Shaping a nanobody against LolB

The target is LolB from Marinobacterium, an outer-membrane lipoprotein, and the sequence used may be just one domain of it. The site spans several strands, their neighboring loops and a helix.

Target sequence: MRGLLLLAALLLSACSTLQPPSQAPEGSLRGSLGDDWQFEGKAGIRQGEHANSANVDWEQQGDHFDIRLSGPLGQGGMQIVGDDTGVTMQVSGEPEPYQADTPEAVMQQALGWHLPVSQARYWVQGRPDPNIPYQLLSDTEGFEQSGWRIEIQRMTPINENLVLPGRLEFRYSDLSIRLVIRNWIPAD

Starting nanobody: QVQLQESGGGLVQAGSSLRLACAATGSISEFSAIGWYRQAPGKQRGMVAIIGNNGDTNYADSVKGRFTISRDNAKNTVYLQMNSLKPEDTATYYCHAMRLDFGSGFLSVSAYWGQGTQVTVSS

Numbering runs sequentially along each chain and follows no antibody scheme. All structures and outcomes here are predictions, with no binding measurements behind them. Each candidate is made from and compared with the parent sequence, the best design so far. Every mutation is in the binder.

What does S32->K do? In CDR1, S32 hydrogen-bonds to the backbone of target A110 and rests against target L111. The mutation is predicted to impair binding. Lysine still touches L111, but the bond is lost and the pose shifts, probably because a long side chain cannot stand in for serine's short hydroxyl.

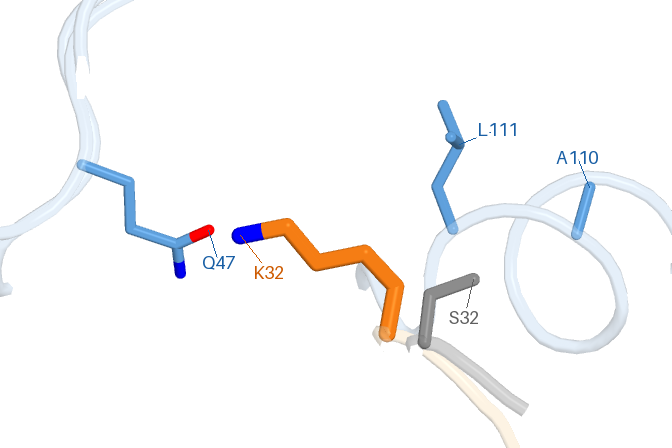
S32->K beside target A110 and L111, with the old side chain gray, the new one orange and target residues blue. In every panel, a dashed line is a polar contact in that particular model; a bond that most other predictions lack is treated as absent in the text.

How does S32->M fare, replacing the same serine at target A110 and L111? It is predicted to be harmful. Methionine lies against target L111 and W113, but the backbone bond disappears and binder L100 loses L111. Hydrophobic contact apparently does not make up for that bond, and S32 stays.

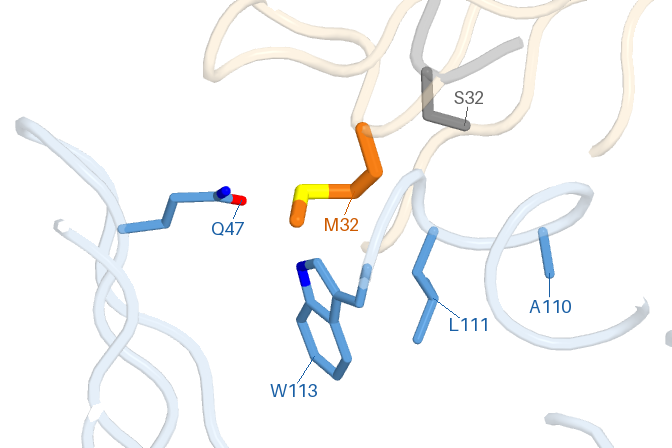
S32->M with target A110, L111 and W113.

What happens with F102->A + F106->D in CDR3? F102 lies against target N52, and F106 against target G71 and P72. The pair is predicted to improve binding and enters the parent sequence. A102 only grazes target A51 and N52, while D106 keeps P72 and hydrogen-bonds to target S53. Binder G105 now pairs with S53 backbone to backbone. Smaller side chains may let the loop settle against this strand, though neither mutation can be credited alone.

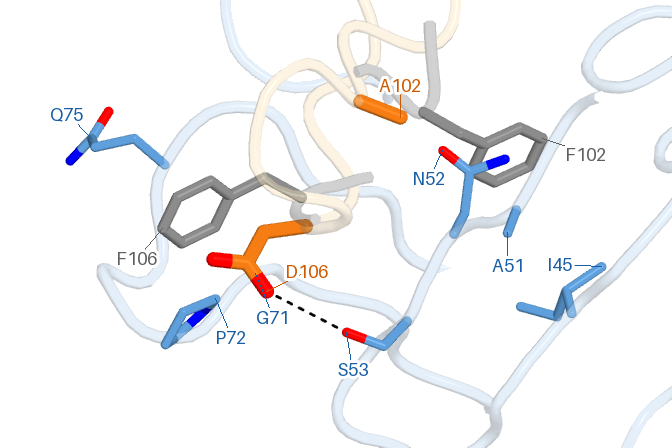
F102->A + F106->D with target A51, N52, S53, G71 and P72.

What about S32->E + V109->D? S32 holds the backbone of target A110, while V109 in CDR3 forms a backbone hydrogen bond with target G76 and contacts G76 and V91. This candidate is predicted to impair binding severely, and no reliable pose emerges. Placing charges beside nonpolar residues may be costly, but the two effects cannot be separated.

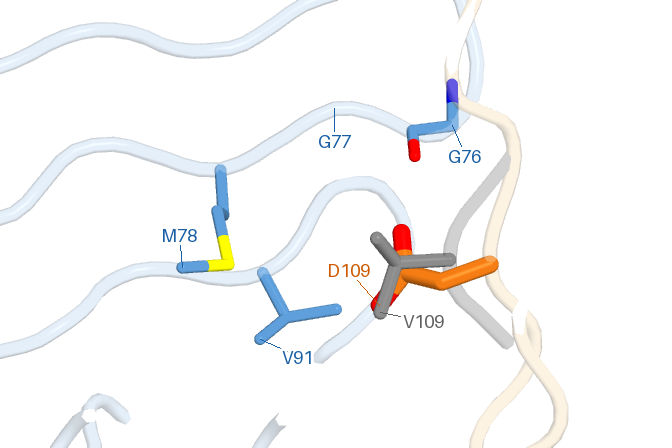
V109->D near target G76 and V91, with the variant laid onto the earlier pose.

Where does M98->W lead? Binder M98, in CDR3, sits against target Y98 and A110. Tryptophan is predicted to be very harmful, leaving the complex without a trustworthy pose. Its rigid double ring is plausibly too large for the space methionine occupies.

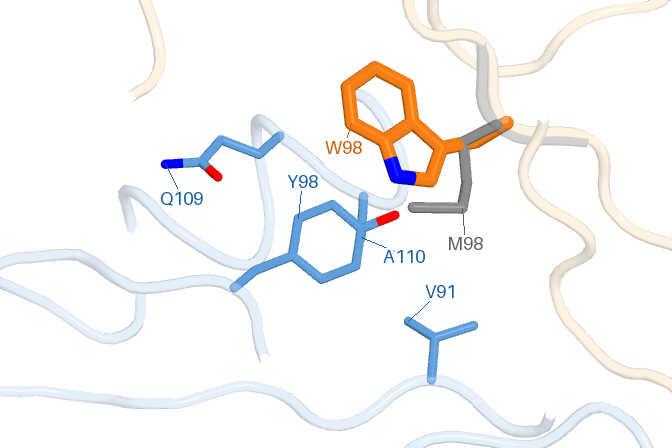
M98->W near target Y98 and A110, with the variant laid onto the earlier pose.

What comes of S32->E + I50->D? Besides the serine at target A110 and L111, this replaces a CDR2 isoleucine that just brushes target Q108 and Q109. Together they are predicted to impair binding greatly, and the binder cannot be placed with confidence. Losing the serine's bond would fit the other results at position 32, although D50 may also contribute.

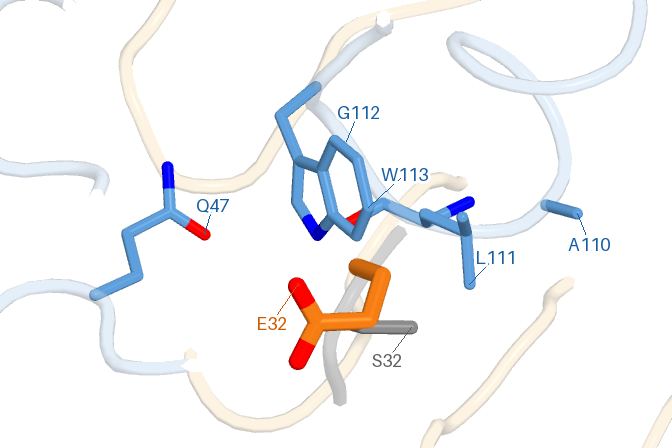
S32->E with target A110, L111 and W113.

What is the effect of S108->G? This CDR3 serine makes only faint contact with target Q75 and G76. The mutation is predicted to be harmless but brings no gain, so it is not kept. Glycine still grazes G76, while binder G105 loses a bond to target S53. The serine side chain seems to contribute little.

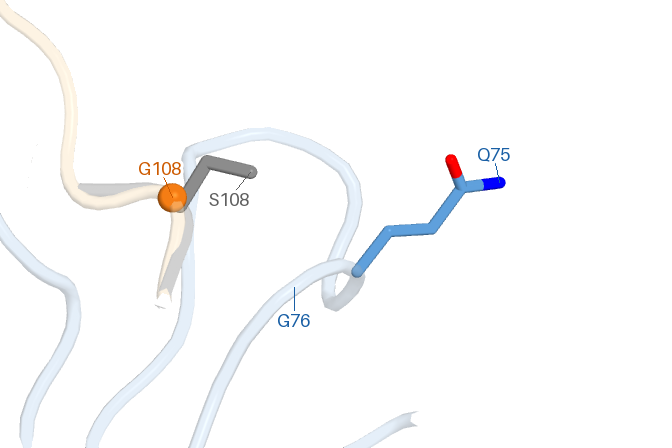
S108->G with target Q75 and G76.

And V109->A? The valine lies against target G76 and V91 and bonds to the G76 backbone. Alanine is predicted to be highly harmful, with no dependable pose. It could in principle make the same backbone bond, so the likely loss is valine's branched, nonpolar bulk, which aspartate also fails to supply.

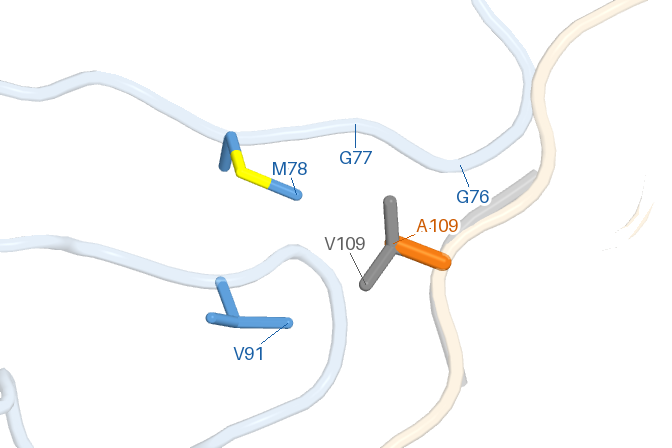
V109->A with target G76, M78 and V91.

How does L107->F compare? In CDR3, L107 pairs its backbone with target S53 and rests on target A54 and L69. The mutation is predicted to be helpful and joins the parent sequence. Phenylalanine keeps these contacts and also reaches target I45, S70 and M78. The ring appears to fill a largely hydrophobic patch more completely, outweighing the loss of binder G105's bond to S53.

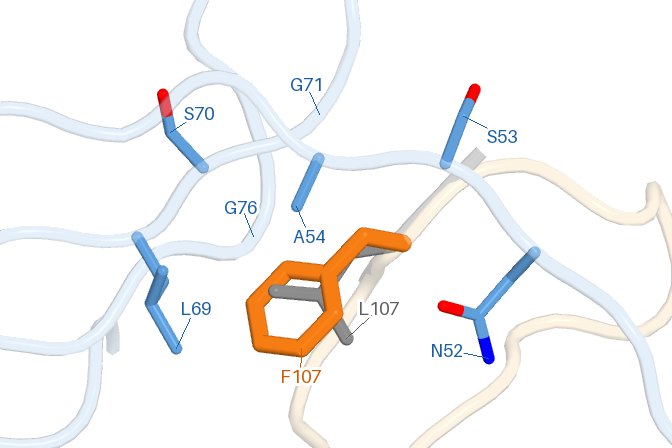
L107->F with target S53, A54, L69 and S70.

What does a hydroxyl do in A33->S? The CDR1 alanine touches target L111. Serine is predicted to improve binding and is carried forward. It lies against target Q109 and hydrogen-bonds to its backbone. The pose shifts, and in CDR2, binder N53 bonds to target Q108 and binder N54 to target H114. These polar links probably more than repay the contacts lost between binder M47 and target Q109 and between binder V109 and target V91.

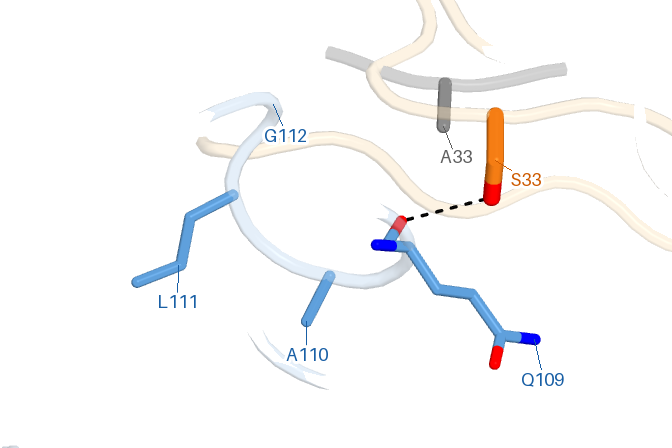
A33->S with target Q109, A110 and L111.

What follows from A111->D? This CDR3 alanine sits against target E94. The change is predicted to impair binding sharply, and no credible pose is found. Repulsion between neighboring carboxylates is a likely cause, and it could also disturb the bond from binder W113 to E94.

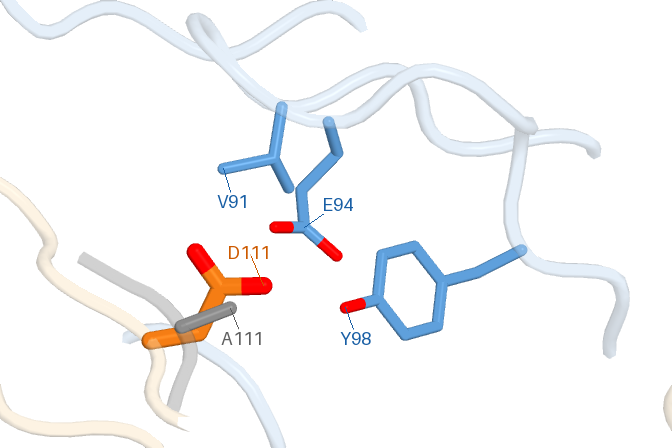
A111->D near target E94, with the variant laid onto the earlier pose.

How does S33->Y turn out? S33 contacts target Q109 and bonds to its backbone. Tyrosine is predicted to be strongly harmful. It touches target Q109 and A110 but loses the bond, and the CDR2 links to target Q108 and H114 vanish too. Its hydroxyl is presumably held too far out, with the ring crowding a spot suited to a small residue.

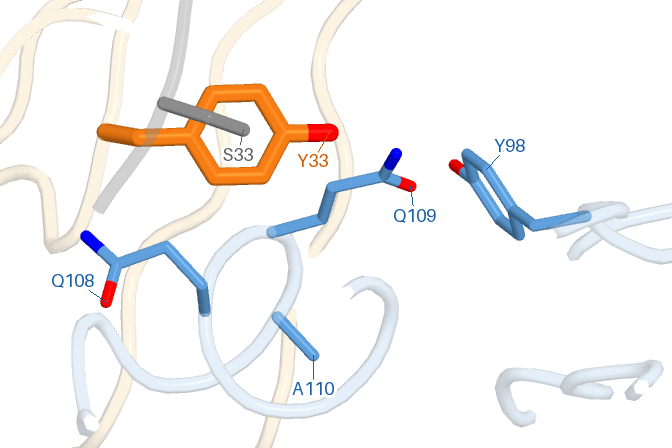
S33->Y with target Q108, Q109 and A110.

What about D106->T? In the current parent sequence, D106 simply rests on target P72. Threonine is predicted to leave binding about the same and is not adopted. It lightly touches target N52 and P72, while binder G105 loses its pairing with target S53 and binder F107 loses target M78. A negative charge at 106 does not seem essential.

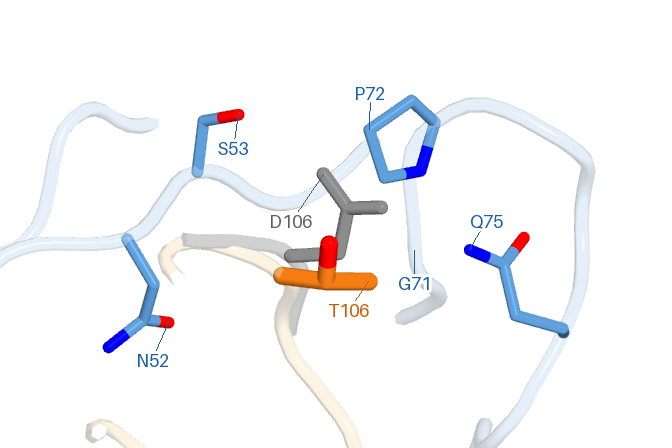
D106->T with target N52, S53 and P72.

What does A102->D bring? The alanine now lies against target H50. The mutation is predicted to impair binding, so alanine remains. Aspartate finds no stable partner, and the distant bonds from binder N53 and N54 to target Q108 and H114 are lost. The local contacts do not explain that wider effect.

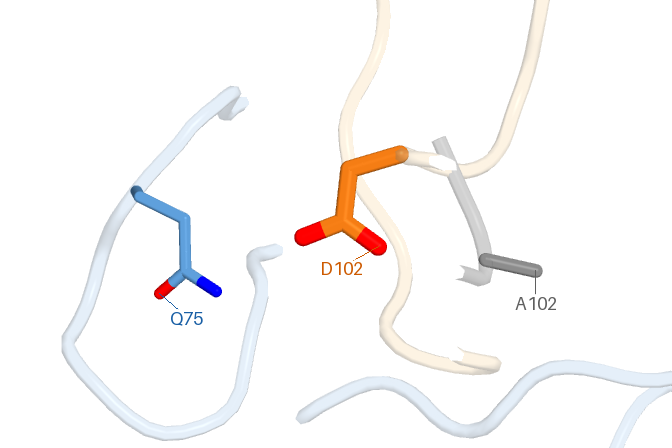
A102->D near target Q75, with the old binder laid onto the new pose.

How does M98->F play out? By now binder M98 nestles among target M89, V91, Q109 and A110. Phenylalanine is predicted to be harmless, with no advantage, and methionine is retained. The ring keeps those neighbors and adds target Y98, but binder L100 loses target L111 and W113. A single ring apparently fits, with gains and losses cancelling.

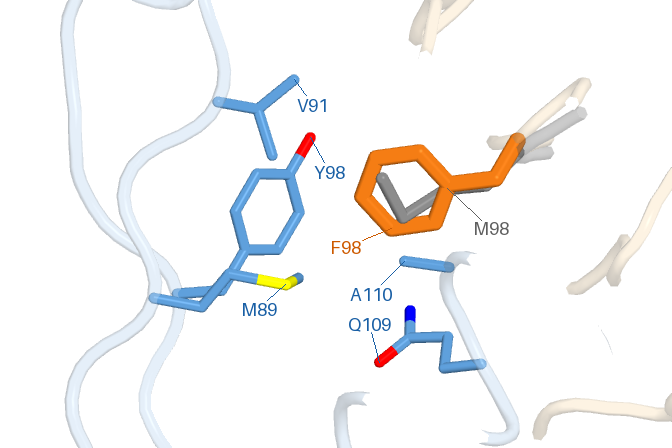
M98->F with target M89, V91, Y98, Q109 and A110.

What happens with G52->D? This CDR2 glycine scarcely meets target Q108. The candidate is predicted to be neutral and is set aside. Aspartate hydrogen-bonds to Q108, but binder N53 gives up its own bond to that residue, so the change looks like an exchange of partners.

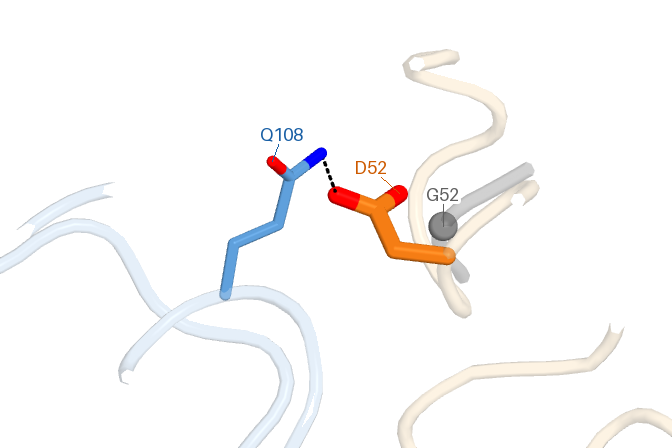
G52->D with target Q108.

And M98->V, replacing the methionine among target M89, V91, Q109 and A110? It is predicted to impair binding heavily. Valine reaches only A110, the pose shifts, and the CDR2 bonds to target Q108 and H114 break. Valine seems too short for a space that methionine and phenylalanine fill and tryptophan probably overfills.

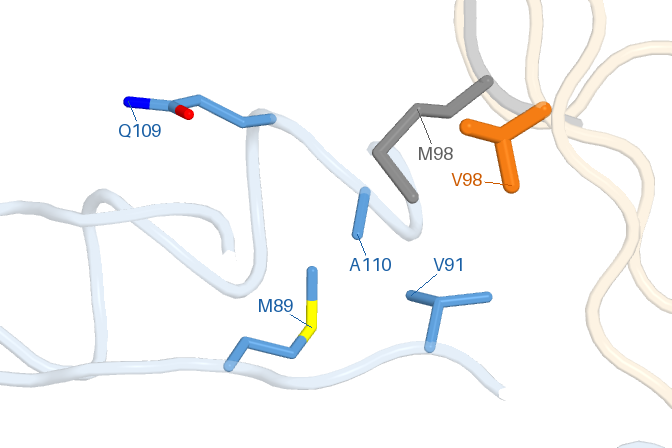
M98->V with target M89, V91, Q109 and A110.

The best design overall carries A33->S + F102->A + F106->D + L107->F. It is predicted to bind far better than the starting nanobody, and its modelled interface is confident.

Final nanobody: QVQLQESGGGLVQAGSSLRLACAATGSISEFSSIGWYRQAPGKQRGMVAIIGNNGDTNYADSVKGRFTISRDNAKNTVYLQMNSLKPEDTATYYCHAMRLDAGSGDFSVSAYWGQGTQVTVSS

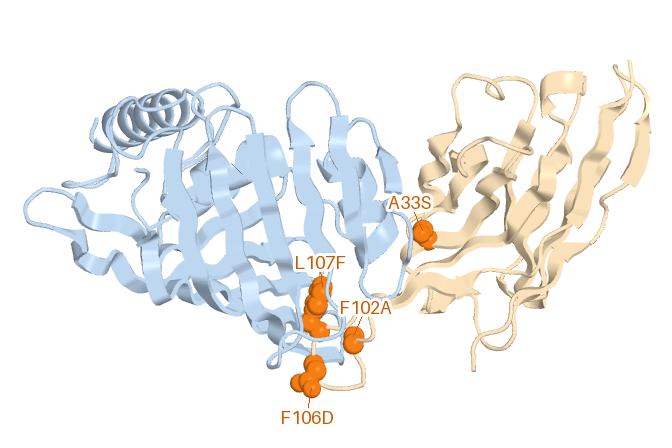
The final complex, with the target pale blue, the binder pale orange and side chains that differ from the start as orange spheres.

So what does this target want from a binder? At its helix, the predictions favor serines at binder positions 32 and 33, whose short hydroxyls reach the backbone of target A110 and Q109. Nearby, binder N53 and N54 bond to target Q108 and H114, and binder L100 covers target L111 and W113. Framework residues help too, with binder Y37 bonding to target Q109 and binder W113 to target E94.

In CDR3, the predictions favor nonpolar side chains of the right size: phenylalanine at 107 against target I45, A54, L69 and M78, methionine or phenylalanine at 98, and valine at 109. Backbone pairing with target S53 and G76 holds this loop in place. Alanine suits 102 and 111, while 52, 106 and 108 allow some variation. The predictions argue against long or bulky residues at 32 and 33, tryptophan or valine at 98, alanine at 109, and aspartate at 102 or at 111, beside target E94.